# Minibinder variants against a sigma-70 region 4 protein

The target is the RNA polymerase sigma-70 region 4 domain-containing protein from Candidatus Accumulibacter.

Target sequence: MAANLRQRVTAVNGLLAAVYGEDARLSVVLERLGANEQEIGHFREHAVAEACDGVVDAVNTCFQGLRTGNRDFLVLSRRLGLDGDVATLQEIGDEVGVTRERVRQLEERARLKCGAPRNRNAVEATLRQILVSMRSRRLSHDLGAPNDVP

Starting binder sequence: MTLLERAKAAKTMPELDAVEREILSLENFEEYFDVWQLAEERLDELEAEGRGQVLRGMADASDEEKQAAIDAFMRLFIAGEVLTFEEFQRR

Predicted structure:
Amino acid sequence: MAANLRQRVTAVNGLLAAVYGEDARLSVVLERLGANEQEIGHFREHAVAEACDGVVDAVNTCFQGLRTGNRDFLVLSRRLGLDGDVATLQEIGDEVGVTRERVRQLEERARLKCGAPRNRNAVEATLRQILVSMRSRRLSHDLGAPNDVP
Amino acid sequence: MTLLERAKAAKTMPELDAVEREILSLENFEEYFDVWQLAEERLDELEAEGRGQVLRGMADASDEEKQAAIDAFMRLFIAGEVLTFEEFQRR
Repeated sequence: MAANLRQRVTAVNGLLAAVYGEDARLSVVLERLGANEQEIGHFREHAVAEACDGVVDAVNTCFQGLRTGNRDFLVLSRRLGLDGDVATLQEIGDEVGVTRERVRQLEERARLKCGAPRNRNAVEATLRQILVSMRSRRLSHDLGAPNDVP
Repeated sequence: MTLLERAKAAKTMPELDAVEREILSLENFEEYFDVWQLAEERLDELEAEGRGQVLRGMADASDEEKQAAIDAFMRLFIAGEVLTFEEFQRR
């Protein structure tokens, strides 16, 4: 797994921890959604990048339903490192035109907003869809024709 | 008081923060978009007002001195512990 993907998984697990609480990493959430150990292993090998993108998009979409959602999600994303490097409070304050202490307040509130039921629902819907897609791909692969049957 | 009445009446940033925290506890907080928007606008106005007080009160100071004062004052102002830069300077 590429170093950038590992960094993204770490950031996304931070986002999931905000959505669910502690110990809400991708594997834990998939287990809660009914994935068995073999499916989690296959997911880790083949679907991690898609899942990370899906989780980020689901939460971002929930934030865009709020009139200030762009700023809130920007602050959270930069503090978690969802776009790469973790930003300092001062760097974010310069970007959005507020004080460093206001950024700290905004980050705290953005993390609390993640805990709203709509975020959990959106994340779960996205991950269920990825699991269904993964299961369908495996079923199609497993049904591949033997030499004497097409 | 309703959440809207509280957001309109609030005088400090913690009062507005409390309104937002209550909205976040609700199952379907989209129904409170107008109250949320009002609270956010007022929080931004108060933050800008607080920062402006420091800048006006320290017009002759260096940028580093202004930034340090902003950081120190805004911590207390956001917490509602002081209401004006003048009050902060007396402490």

All structures and outcomes here come from computed predictions of the interface, not from measurements.

## Binder helices 2 and 3

Design 1. What does W36K do in binder helix 3? The starting binder is the parent sequence, and it has no reliable placement on the target, so the partners of W36 are unknown.

Result: Computed binding goes down. The variant cannot be placed reliably either, so contacts offer no explanation.

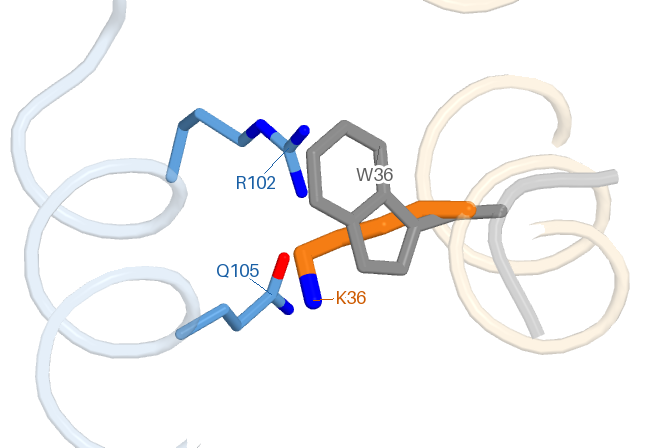
W36K near target R102 and Q105, with the old binder laid onto the new pose, the old side chain gray, the new one orange and target residues blue. Each close-up shows one of several predicted models, with close polar atoms joined by dashes; the text follows the consensus of the predictions, so the two can differ.

Design 2. What follows from D17R, a charge reversal in binder helix 2 at a position with no assigned contacts?

Result: The calculation disfavors it. The binding geometry remains uncertain, as does the cause.

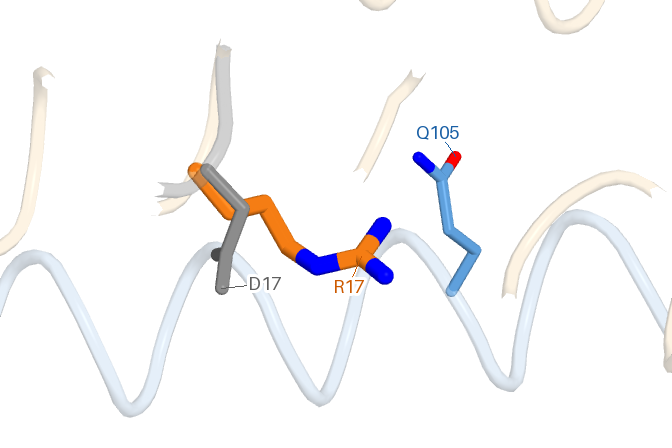
D17R near target Q105, with the old binder laid onto the new pose.

Design 3. Does E20D matter? It shortens an acidic side chain of binder helix 2 whose partners are likewise unknown.

Result: The replacement is predicted to be neutral and is not kept. The complex is still poorly defined.

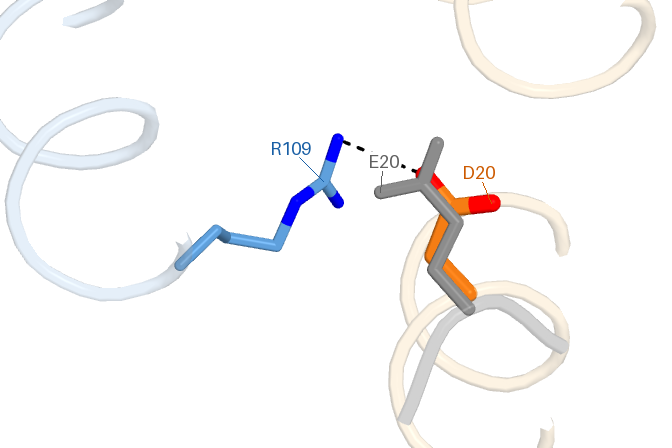
E20D beside target R109.

Design 4. How does E20D/F29Q fare, pairing that replacement with an amide in place of a ring in binder helix 3? Neither old residue has assigned contacts.

Result: Computed binding goes up, and E20D/F29Q becomes the parent sequence. The binder now takes a well-defined position, with D20 lying against target R109 in a salt bridge. Since E20D alone is neutral, F29Q appears to make the difference, at least alongside D20. Q29 has no consistent target partner here, so its contacts do not explain the gain.

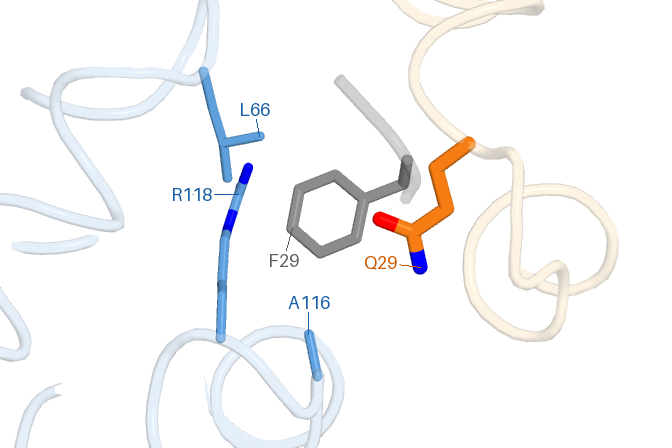
F29Q with target L66, A116 and R118.

## Contacts with the target's loops and its R109 helix

Design 5. Binder R51, in helix 3, rests against target loop residue T99. What is the effect of R51L?

Result: It is predicted to be strongly deleterious. The binder loses its defined placement, perhaps because a shorter, branched hydrocarbon cannot match arginine's reach and polar tip beside this loop.

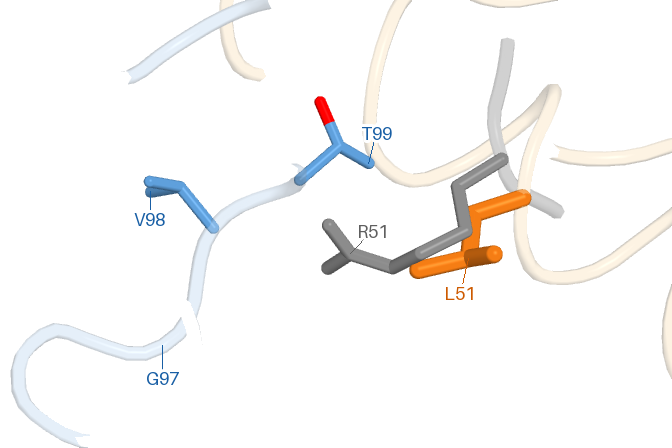
R51L overlaid on the parent pose, with target G97, V98 and T99.

Design 6. In the parent sequence, binder W36 now lies against target L66 and K113. What happens with W36Q?

Result: The calculation disfavors the replacement, and no dependable complex emerges. Both lysine and glutamine fall short here, suggesting that the broad indole ring is useful for covering leucine and the hydrocarbon stem of lysine on the target.

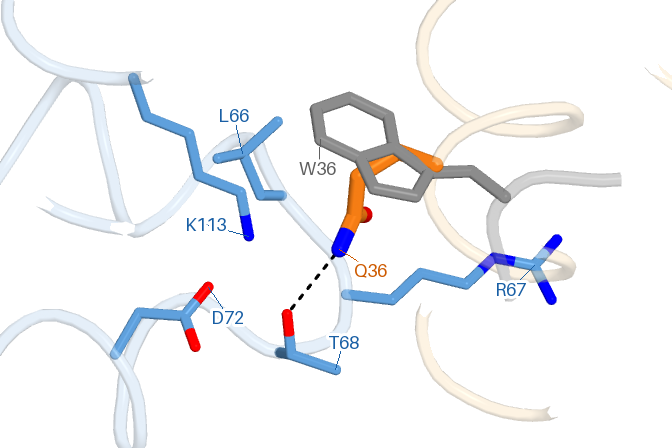
W36Q among target L66, R67, T68, D72 and K113.

Design 7. Binder D17 forms a salt bridge with target R109. How does D17E, longer by a methylene group, compare?

Result: Computed binding goes down, and the placement becomes uncertain. Charge alone is evidently insufficient. As arginine is also disfavored, this position may suit a short side chain.

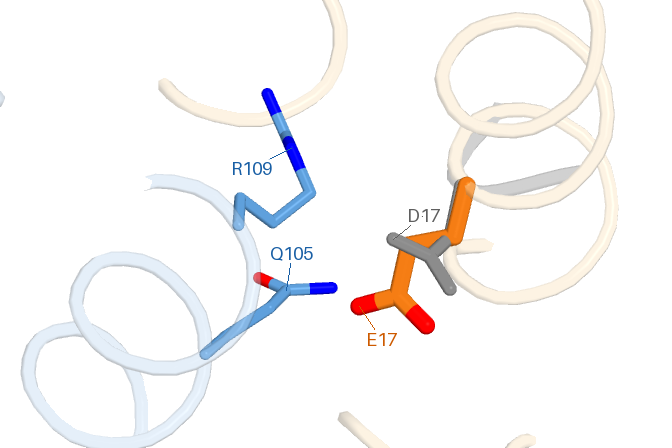
D17E overlaid on the parent pose, with target Q105 and R109.

Design 8. Binder L24, in helix 2, touches target L112 and K113, while binder I70, in helix 4, touches target T99. What does L24E/I70H do?

Result: The pair is strongly disfavored by the calculation, leaving no trustworthy arrangement of the chains. Both replacements put polar groups where hydrocarbon met the target, a plausible cost that cannot be assigned to either one alone.

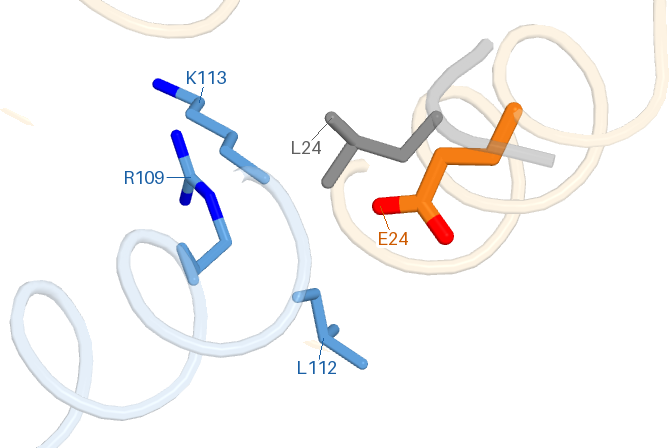
L24E overlaid on the parent pose, with target R109, L112 and K113.

Design 9. Binder F33, in helix 3, leans on target loop residues L66 and R67. What happens when F33A removes the ring?

Result: Computed binding is about the same, and the parent sequence keeps F33. A33 makes no persistent contact, binder L24 parts from target K113, and binder R51 parts from target T99. The ring seems dispensable.

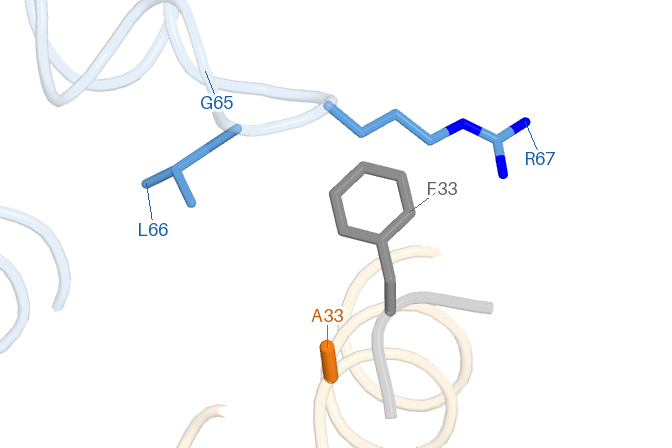
F33A beside target G65, L66 and R67.

Design 10. Binder E47, in helix 3, touches target V98, T99 and R102 and hydrogen-bonds to both the backbone and side chain of T99. What does E47Q change?

Result: Computed binding drops sharply, and the binder has no settled position. Glutamine keeps the size but loses the charge and exchanges an acceptor oxygen for a donor group. The site probably prefers a carboxylate, which can accept both hydrogen bonds next to the positive target R102.

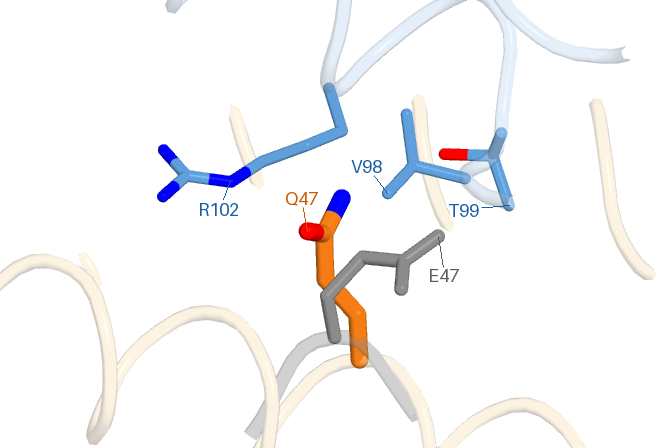
E47Q overlaid on the parent pose, with target V98, T99 and R102.

Design 11. Binder W36 contacts target L66 and K113, and binder M74, in helix 4, contacts target E101. How does W36Q/M74R fare?

Result: The combination is predicted to be strongly deleterious, with no reliable binding geometry. The loss is larger than for W36Q alone, suggesting that M74R adds a penalty in this background even though arginine could in principle pair with target E101.

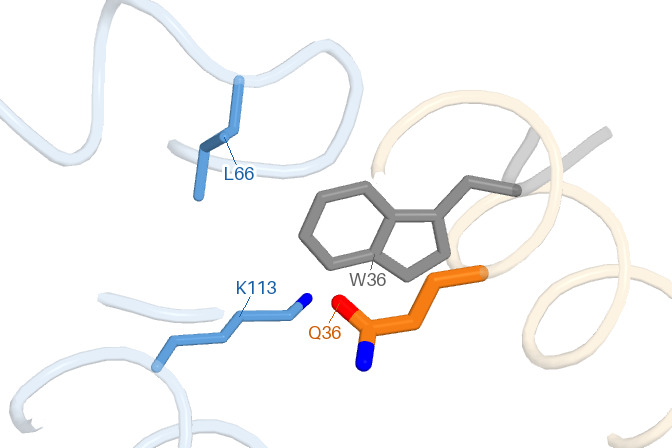
W36Q overlaid on the parent pose, with target L66 and K113.

## Side chains facing target R109 and R67

Design 12. Binder D20 lies against target R109 and forms a salt bridge with it. What is the effect of D20K?

Result: The calculation strongly disfavors it. The complex is no longer well defined, most likely because lysine brings a positive charge up to the target's arginine.

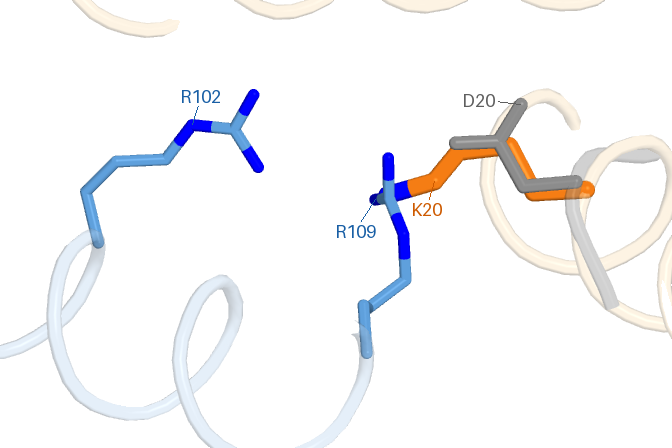
D20K overlaid on the parent pose, with target R102 and R109.

Design 13. What does F33K do where the binder's ring meets target L66 and R67?

Result: Computed binding goes down steeply, and the new contacts cannot be assigned. Because alanine is tolerated, losing the ring is an unlikely cause. Repulsion between lysine and target R67 fits both outcomes better.

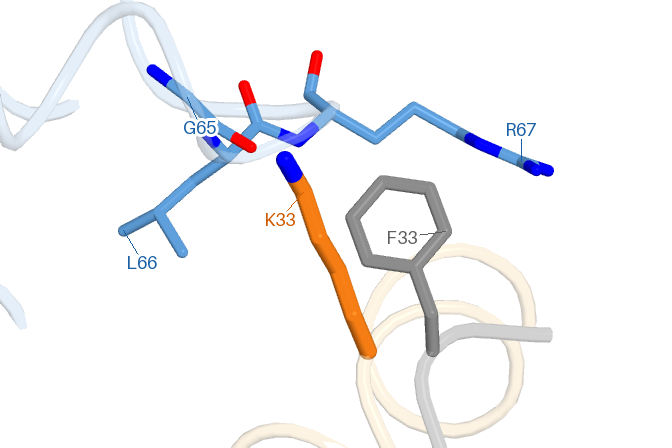
F33K overlaid on the parent pose, with target G65, L66 and R67.

Design 14. What happens when D20Q puts a neutral amide in place of the binder aspartate paired with target R109?

Result: The replacement is predicted to be strongly beneficial, and Q20 joins Q29 in the parent sequence. Q20 hydrogen-bonds to target R109, and binder W36 gains contact with target T68 and R109. Binder D17 loses its salt bridge to target R109, and binder Q37 leaves target R67. Position 20 therefore seems to need no negative charge. Glutamine may hold the arginine in a way that lets the tryptophan fit more closely, without the repulsion expected from lysine.

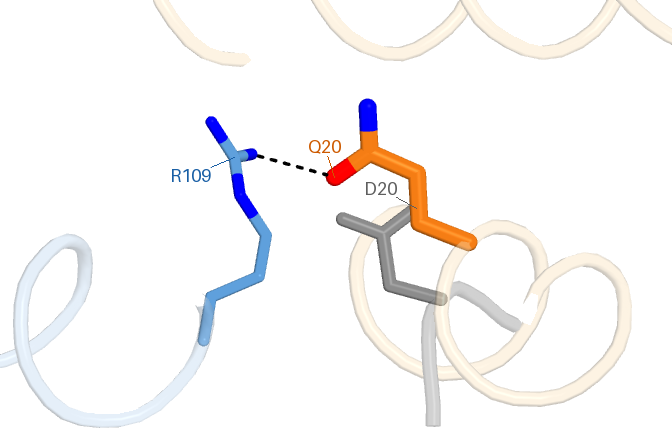
D20Q beside target R109.

## Binder helix 3 against the T99 and R67 loops

Design 15. How does E47D compare, shortening the binder glutamate that hydrogen-bonds to target T99 and also touches V98 and R102?

Result: It is favored by the calculation and enters the parent sequence. D47 keeps the hydrogen bonds and the contact with target T99 and R102, though not V98. Binder E30 now touches target L66 and hydrogen-bonds to the backbone of target R67. Binder Q67 reaches target R100, while binder I78 leaves target R102. Taken with E47Q, this suggests that the carboxylate matters and that a shorter stem lets the binder seat better.

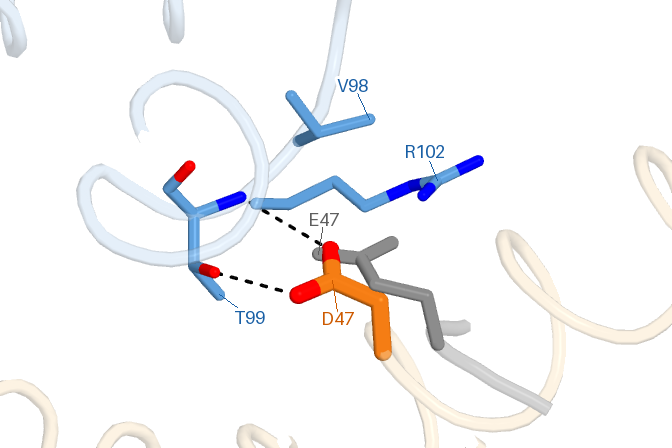
E47D with target V98, T99 and R102.

Design 16. Binder F33 now rests on target R67 and T68. What does F33A do in this setting?

Result: It is predicted to be neutral, and F33 stays. A33 still touches target R67, and binder D34 gains a salt bridge with that arginine, which may offset the lost ring.

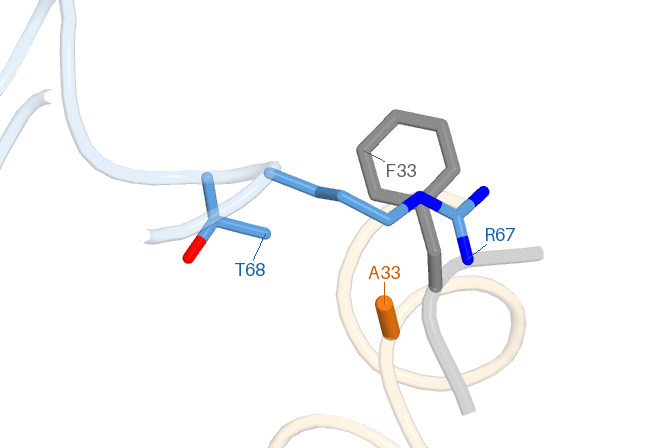
F33A beside target R67 and T68.

## The whole interface

The best design overall carries E20Q/F29Q/E47D relative to the start, and its predicted binding is far better.

Its sequence: MTLLERAKAAKTMPELDAVQREILSLENQEEYFDVWQLAEERLDELDAEGRGQVLRGMADASDEEKQAAIDAFMRLFIAGEVLTFEEFQRR

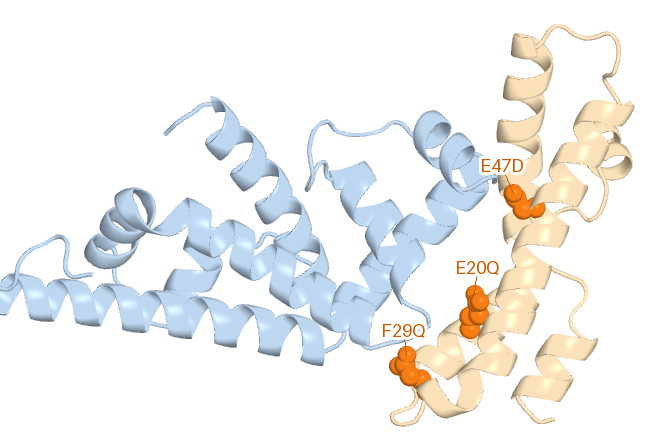
The whole final complex, with the target pale blue, the binder pale orange and side chains that differ from the start as orange spheres.

The predictions favor a binder that meets this arginine-rich surface with acidic and neutral polar groups around a large aromatic residue. The clearest preferences are aspartate at binder position 47 for target T99, glutamine at 20 for target R109, and tryptophan at 36 against target T68, R109 and K113. They also favor keeping binder R51 against target T99, the short D17, and Q29, which touches target L66 in the final model. Position 33 accepts phenylalanine or alanine. Support for nonpolar residues at 24, 70 and 74 comes only from paired replacements.

The model also contains salt bridges that no replacement tests, including binder E40 and D44 with target R71 and R102, binder R21 with target E108, and binder D71 with target R100.

The calculation argues against positive charge at binder positions 17, 20 and 33, lysine or glutamine at 36, an amide at 47 and leucine at 51. Length matters as well as charge: with the same carboxylate, computed binding is higher for aspartate than for glutamate at both 17 and 47.